# Designing a minibinder against a CCA-adding enzyme C-terminal domain protein

The binder covers a mostly helical surface on its target, a bacterial CCA-adding enzyme C-terminal domain-containing protein. Two helical stretches and their neighbouring loops present leucine, isoleucine and methionine side chains among charged and polar ones.

Target sequence: MRLSGDLRDYLMKLTRLHLRPIALAGEGVTDSAVRRLMREAGEDVDDLMILCRADITTKQVARQARYMANFERVEVLMADVMVRDEMRAFQSPVRGDEIMAVCGIEPGPVVGRLKTAIEEAILEGQIENTHAAALAYLHEIKDGIINAGD

Starting minibinder, 73 residues: SSPAERAEFITELPGKLRQLADEWAAAEAAGTGTLDEVIDRVFAGDNPHLRRAGRQLKRMPDHDVQEILAGLQ

Co-folded model of the target and the binder:
Amino acid sequence: MRLSGDLRDYLMKLTRLHLRPIALAGEGVTDSAVRRLMREAGEDVDDLMILCRADITTKQVARQARYMANFERVEVLMADVMVRDEMRAFQSPVRGDEIMAVCGIEPGPVVGRLKTAIEEAILEGQIENTHAAALAYLHEIKDGIINAGD
Amino acid sequence: SSPAERAEFITELPGKLRQLADEWAAAEAAGTGTLDEVIDRVFAGDNPHLRRAGRQLKRMPDHDVQEILAGLQ
Repeated sequence: MRLSGDLRDYLMKLTRLHLRPIALAGEGVTDSAVRRLMREAGEDVDDLMILCRADITTKQVARQARYMANFERVEVLMADVMVRDEMRAFQSPVRGDEIMAVCGIEPGPVVGRLKTAIEEAILEGQIENTHAAALAYLHEIKDGIINAGD
Repeated sequence: SSPAERAEFITELPGKLRQLADEWAAAEAAGTGTLDEVIDRVFAGDNPHLRRAGRQLKRMPDHDVQEILAGLQ
């Protein structure tokens, strides 16, 4: 696991960062502040968030609710940033012009629906992000979507 | 190692490091024991990740351990 080779750096990194999530949660916490935290935490971001949540429970009871609310605000924004970055980086292995050629259809909303269906299947892990898997899936779904659009 | 043992380790780590800081400060003030002995006591137990963390802390230069402990205070 991530703990086996470089535990010193892991402990120092997480200790240095462990207060950052609740400190960022002022009004106006931004995508850039969250992205910087994610970059500094690197592959340890999930562990950092677990550790920060656990650390809040060791604080004085009067402060725990405020710290937890701050932490959860950052957690939500971080999840939103991750999803948006994943969607922005994602590129479908099958283009619209190929969908038109394979299905024998003209440009229009049906091409968009087919492309979206393929992209959702890849993102949900139903098919692999490869050209071959996407084409096989296109053939499975094309008649249903084309005919429904009529 | 199991996902449950890793999750337990991460969850307990802040408390264990605070315990280490407190016990070492007390031992240092009393002039008794060594940092390694306090580490061994605090990180004892059945969780293999906690035991490994204790072994790694003993291998680190003292100033790195002190930086970790200071970051929690």

All structures and binding changes described here are computational predictions, not laboratory observations. Each design mutates the baseline, meaning the best sequence so far. The first baseline is the starting sequence, which has no reliably modelled position on the target.

## 1. I68F

With I68F, predicted affinity is diminished versus the baseline. The mutation replaces a branched aliphatic side chain in binder helix 4 with a larger aromatic ring. Neither version docks convincingly, so contacts cannot explain the decline, and Ile68 stays.

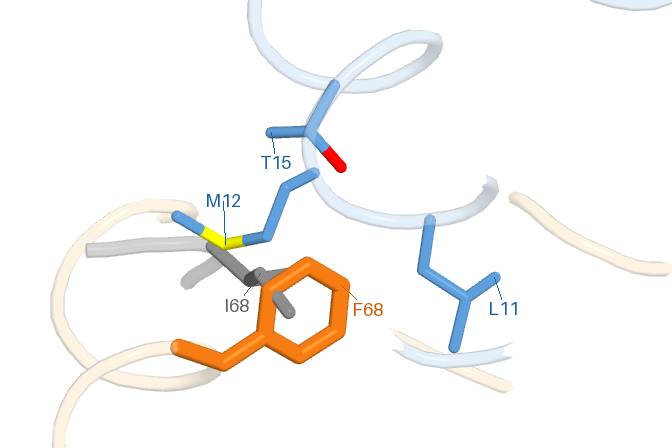
I68F, with the old side chain in gray, the new one in orange, and target Leu11, Met12 and Thr15 in blue. Throughout, dashed lines are the polar contacts of just the one model drawn; some don't hold up in repeat predictions, and the text doesn't count them.

## 2. L13Y and A53R

Together, L13Y and A53R are predicted to disfavor binding. The binder gains a phenol ring in helix 1 and a long, positive side chain in helix 3. Its placement remains uncertain, the two effects cannot be separated, and both mutations are dropped.

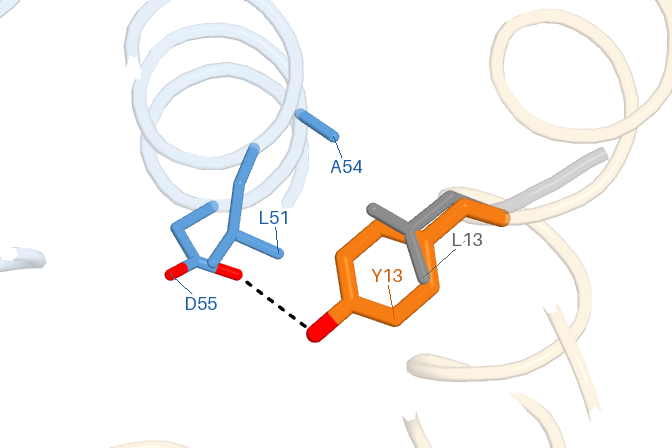
L13Y near target Leu51, Ala54 and Asp55, with the old binder superimposed on the new pose.

## 3. A53S and L72N

For A53S with L72N, modelled affinity is compromised. Both mutations exchange nonpolar side chains for polar ones, in binder helices 3 and 4 respectively. There is again no dependable interface to interpret, and the starting sequence remains the baseline.

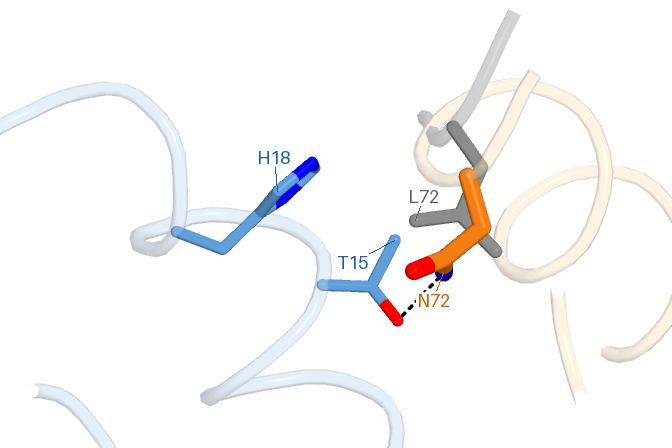
L72N beside target Thr15 and His18.

## 4. I10V

The predicted binding outlook for I10V is strongly positive. The binder now takes a well-defined position, with Val10 of its helix 1 nestled against target Asp47, Ile50 and Leu51.

A compact, branched hydrocarbon suits the two aliphatic target residues. Valine is only one carbon smaller than isoleucine, however, and these contacts alone do not explain so large a gain. I10V is carried forward.

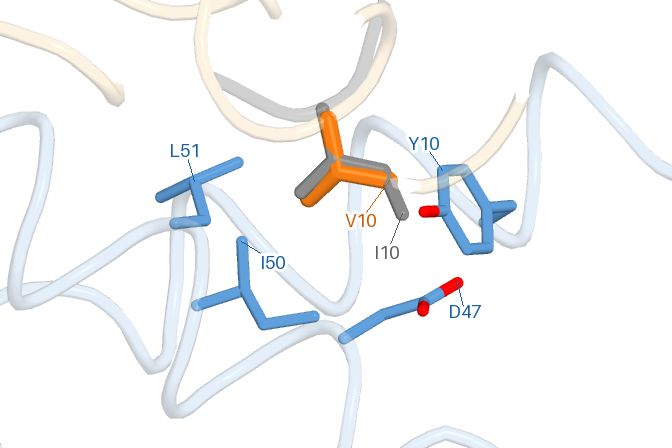
I10V among target Tyr10, Asp47, Ile50 and Leu51.

## 5. G71H

G71H leaves computed affinity below the baseline. In binder helix 4, Gly71 only grazes target Thr15 and His18, whereas histidine rests against target Thr15 and Arg16.

Contacts shift elsewhere too. Binder Phe9, Arg52 and Gln56 pick up target Tyr10, Leu7 and Arg8 respectively, but binder Met60 leaves Leu7, Asp64 stops packing against Arg8, and Leu72 loses its backbone hydrogen bond to target His18. These losses may outweigh the gains, and the mutation is not kept.

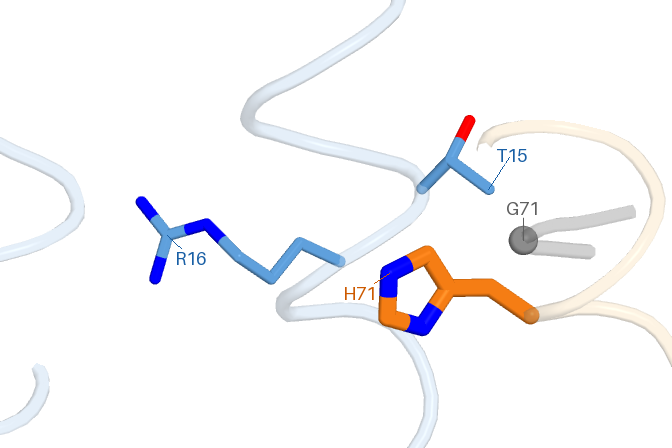
G71H next to target Thr15 and Arg16.

## 6. E67L

E67L, in binder helix 4, has a roughly neutral influence on predicted binding. Glutamate and leucine both lie against target Met12. The carbon portion of glutamate may already supply what this contact needs, leaving little for a greasier residue to add. The baseline keeps Glu67.

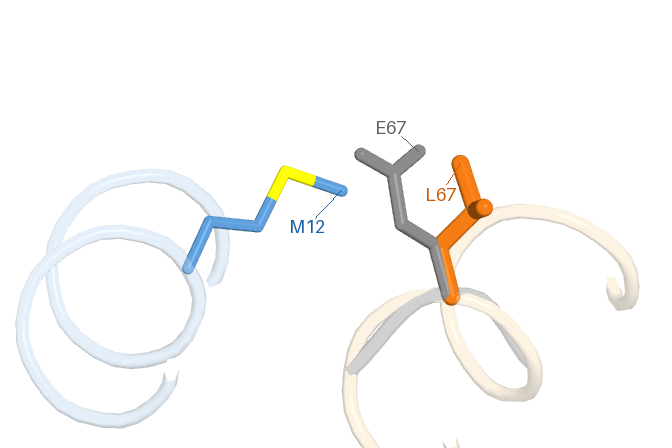
E67L alongside target Met12.

## 7. I68H and L72H

Predicted affinity for I68H with L72H is severely compromised. In the baseline, binder Ile68 sits against target Leu11 and Met12, while binder Leu72 meets target Thr15 and His18 and hydrogen-bonds to the latter through its backbone.

With two histidines in helix 4, the binder can no longer be placed reliably. Polar rings are probably poor substitutes on this hydrophobic face, though either mutation could be responsible. Both are discarded.

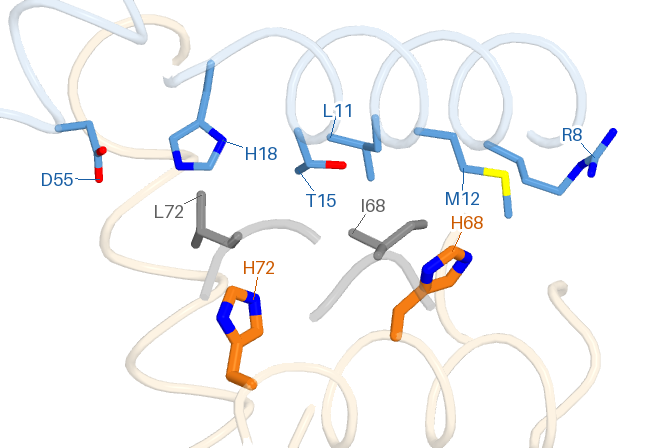
I68H and L72H overlaid on the earlier pose, with target Arg8, Leu11, Met12, Thr15, His18 and Asp55.

## 8. P14A and G71Q

The computed binding outlook for P14A with G71Q is positive. In binder helix 1, Pro14 touches target Leu51, Ala54 and Asp55, while alanine keeps only Leu51. In helix 4, Gln71 reaches target Thr15 and Arg16, where glycine offered little. Binder Leu17 takes over from Leu13 against target Leu11, and hydrogen bonds from binder Arg18 to target Thr58 and from the Leu72 backbone to target His18 disappear.

Alanine may make a more regular helix than proline, and glutamine may suit its polar neighbours, but neither can be credited alone. Both join I10V in the baseline.

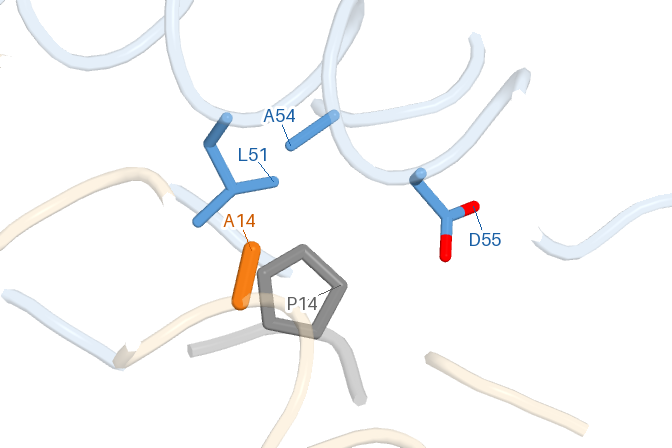
P14A facing target Leu51, Ala54 and Asp55.

## 9. F9S and R18K

With F9S and R18K, expected affinity falls below the baseline. Binder Phe9 leans on target Met1, which serine hardly reaches. Binder Arg18 forms a salt bridge with target Asp55, whereas lysine here merely brushes target Thr58.

Binder Val10 and Ala14 also lose target Leu51, and binder Thr11 loses target Ala54, suggesting that helix 1 sits more loosely. Neither mutation is kept.

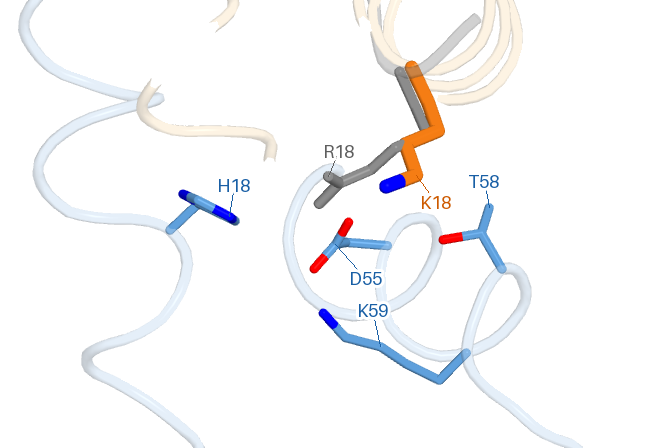
R18K with target His18, Asp55, Thr58 and Lys59.

## 10. V10I and R18K

V10I and R18K, both in binder helix 1, have little net influence on modelled binding. Isoleucine meets target Asp47, Ile50 and Leu51 just as valine does. This time Lys18 preserves the salt bridge to target Asp55 and adds a hydrogen bond to Thr58, while staying near the like charge of target Lys59. Binder Ala14 loses target Leu51.

Lysine can therefore supply the charge pair. Isoleucine is also tolerated in this setting, a contrast with design 4 that the contacts leave unexplained. The baseline is unchanged.

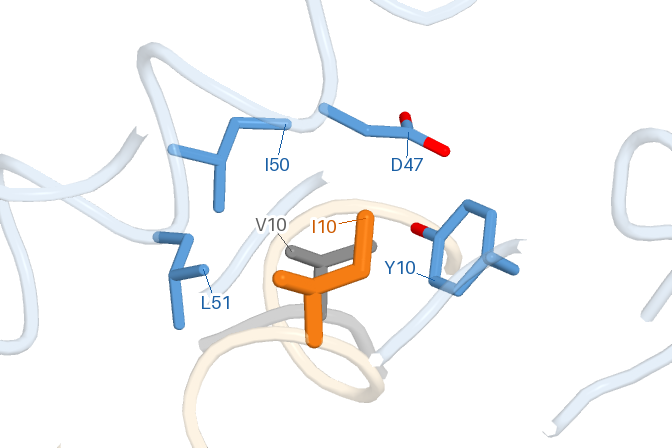
V10I surrounded by target Tyr10, Asp47, Ile50 and Leu51.

## 11. E5V and E67Y

For E5V with E67Y, predicted affinity is essentially unaltered. Position 5 in binder helix 1 only skims target Met1 with either side chain. Tyr67 lies against target Met12 as glutamate does, while binder Gln71 slips off target Arg16. As with leucine, a more hydrophobic residue at 67 appears to offer little, and neither mutation is adopted.

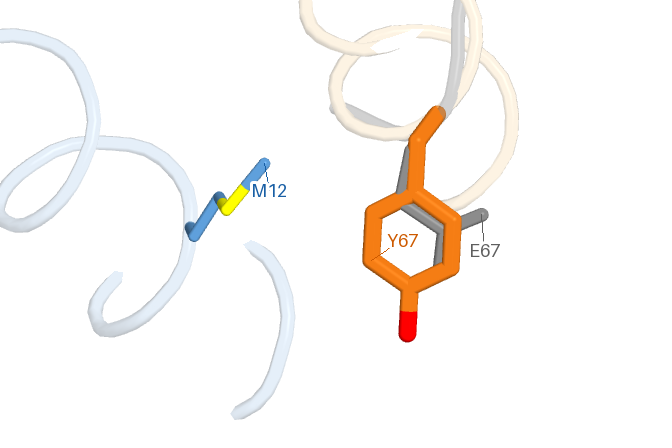
E67Y beside target Met12.

## 12. R6Q and V10A

The modelled binding outlook for R6Q with V10A is strongly negative. Arg6 in binder helix 1 rests on target Met1, hydrogen-bonds to the backbone of target Arg2 and forms a salt bridge with Asp47. Neutral glutamine touches and hydrogen-bonds to Asp47 alone. Binder Ala10 keeps target Asp47 and Ile50 but falls short of Leu51.

Binder Phe9, His49 and Arg52 gain contacts with target Leu3, while binder Thr11 and Met60 lose target Ala54 and Leu7 respectively. Removing a charge pair and hydrophobic bulk together probably unsettles the interface. Both mutations are dropped.

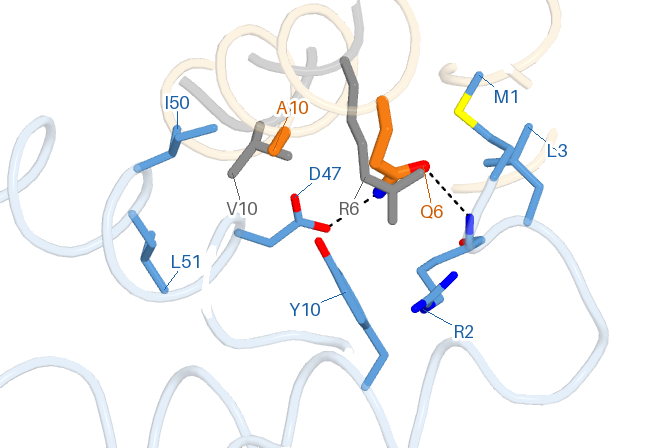
R6Q and V10A with target Met1, Arg2, Leu3, Tyr10, Asp47, Ile50 and Leu51.

## 13. R6Y and L13W

R6Y with L13W sharply diminishes predicted affinity, and no trustworthy bound arrangement remains. Tyrosine cannot reproduce the salt bridge from binder Arg6 to target Asp47. Further along helix 1, Leu13 makes only glancing contact with target Tyr10 and Leu11, but there may still be too little room for tryptophan. Either change could account for the result, and the baseline stands.

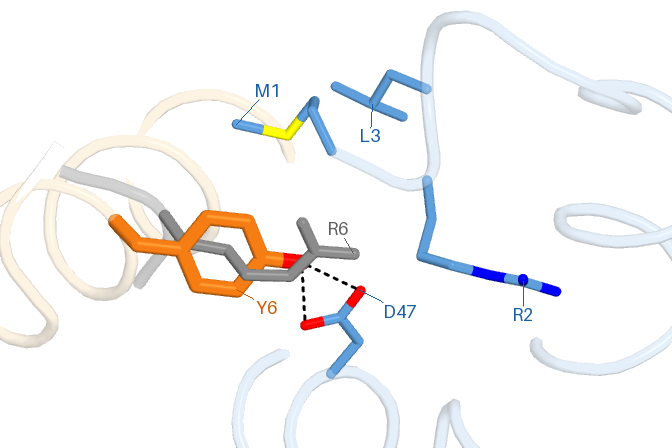
R6Y near target Met1, Arg2, Leu3 and Asp47.

## 14. R18G and Q56N

R18G and Q56N together are expected to disfavor binding. Glycine removes the salt bridge to target Asp55, makes no lasting contact and may destabilize binder helix 1. In helix 3, the shorter Asn56 scarcely reaches target Leu7, against which glutamine rests.

Binder Val10, Thr11 and Leu17 also lose target Leu51, Ala54 and Leu11 respectively. Any relief from repulsion by target Lys59 seems insufficient to compensate, and the pair is not kept.

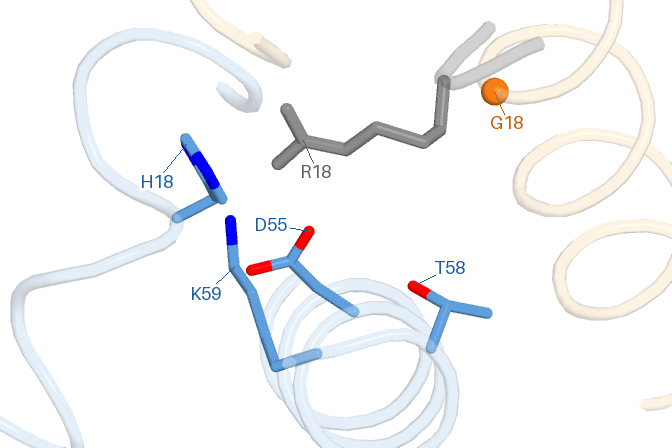
R18G opposite target His18, Asp55, Thr58 and Lys59.

## 15. A14V and Q71T

Computed affinity for A14V with Q71T is compromised. Binder Val14 touches target Leu51 just as alanine does. Binder Thr71 keeps target Thr15 but misses Arg16, although the backbone hydrogen bond from binder Leu72 to target His18 returns.

Both new residues branch close to the backbone, which may suit their helices less well. The missing Arg16 contact is a weaker explanation, since design 11 loses it without a clear penalty. Ala14 and Gln71 stay.

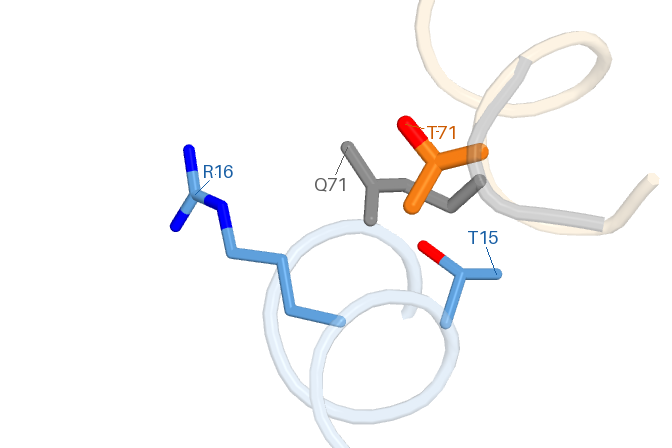
Q71T next to target Thr15 and Arg16.

## 16. V10I and M60Q

The predicted binding outlook for V10I with M60Q is about neutral. Isoleucine again preserves the contacts with target Asp47, Ile50 and Leu51. In a binder loop, Met60 spans target Leu7 and Arg8, while the more polar glutamine retains only Arg8. That Leu7 contact appears dispensable here, but the pair brings no clear gain and is not adopted.

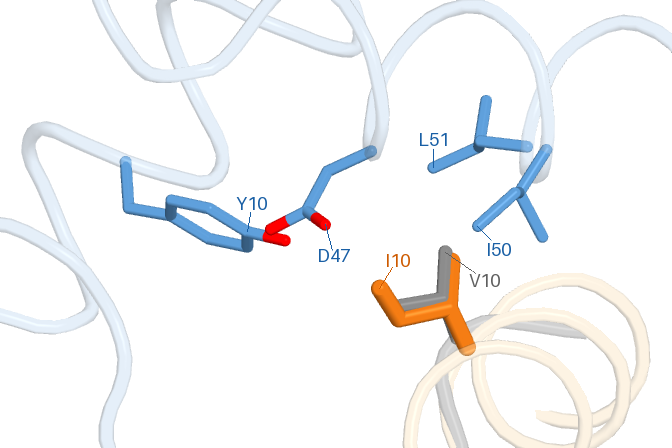
V10I against target Tyr10, Asp47, Ile50 and Leu51.

## 17. L13P and L72F

With L13P and L72F, modelled affinity drops far below the baseline. Binder Leu13 lightly touches target Tyr10 and Leu11, and binder Leu72 rests against target Thr15 and His18, but the mutated binder finds no dependable placement. Proline lacks a backbone hydrogen-bond donor and may distort helix 1, while phenylalanine may crowd the end of helix 4. Neither effect is isolated, and both mutations are discarded.

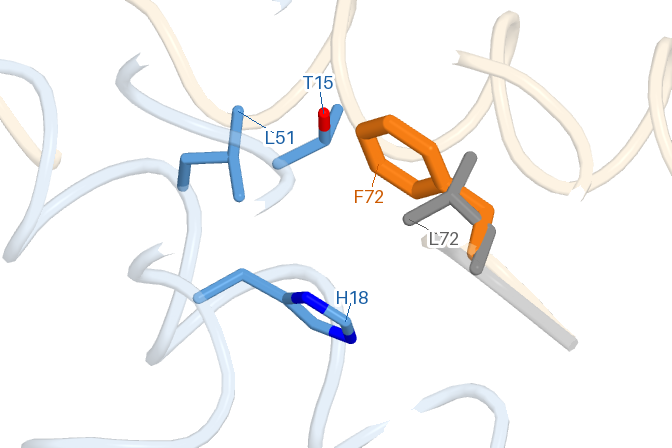
L72F overlaid on the earlier pose, with target Thr15, His18 and Leu51.

## 18. I68A

I68A, in binder helix 4, is predicted to disfavor binding. Isoleucine covers target Leu11 and Met12, whereas alanine touches only target Thr15. New packing between binder Arg18 and target Thr58 does not make up the difference. This single mutation suggests that hydrophobic bulk at position 68 matters, and Ile68 stays.

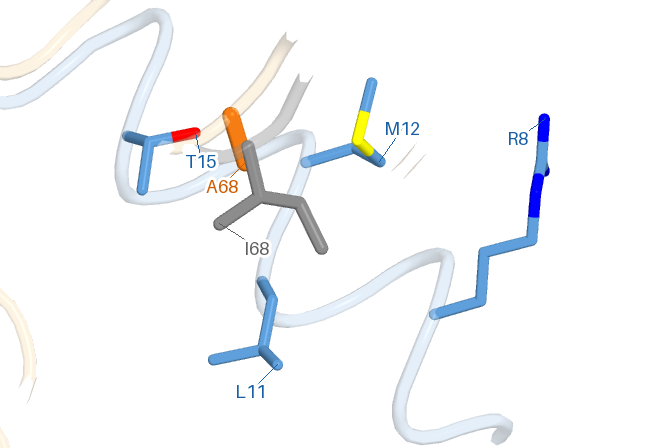
I68A among target Arg8, Leu11, Met12 and Thr15.

## The best design and what the target favors

Design 8 is the best overall, carrying I10V, P14A and G71Q. Its predicted binding is far better than that of the starting sequence, and its interface is modelled with confidence.

Final sequence: SSPAERAEFVTELAGKLRQLADEWAAAEAAGTGTLDEVIDRVFAGDNPHLRRAGRQLKRMPDHDVQEILAQLQ

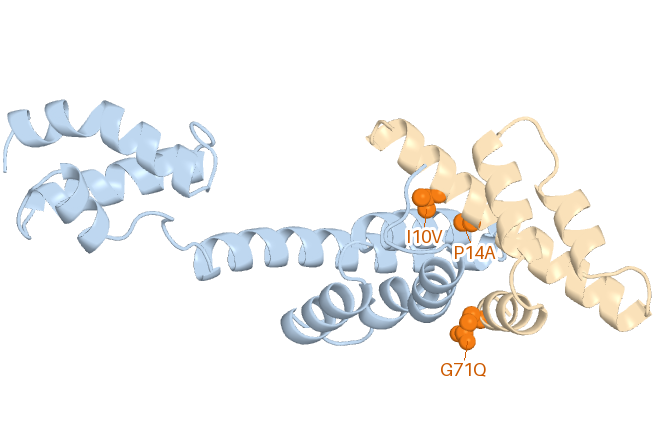
The whole final complex, with the target in pale blue, the binder in pale orange and the side chains changed by I10V, P14A and G71Q as orange spheres.

The predictions favor a binder that lays helices 1 and 4 across the target's hydrophobic residues, with complementary charges alongside. On helix 1, that means arginine at 6 for target Asp47, a branched aliphatic residue at 10 for target Ile50 and Leu51, and a positive side chain at 18 that reaches target Asp55. Valine at 10 gives the large initial gain, although isoleucine is tolerated in later combinations. Binder Phe9 covers target Met1, and a small, helix-friendly alanine fits at 14.

On helix 4, the predictions favor Ile68 against target Leu11 and Met12, Leu72 against target Thr15 and His18, and Gln71 in combination with Ala14. Binder Asp64 pairs with target Arg8, though it is never varied, and binder Gln56 and Leu57 cover target Leu7. Binder positions 5, 60 and 67 appear tolerant of the substitutions tried.

The changes to avoid are shrinking Ile68 and placing histidine at 71. Paired mutations also argue against replacing Arg6, shrinking Val10, putting glycine at 18, introducing proline or large rings at 13, and making positions 68 and 72 polar.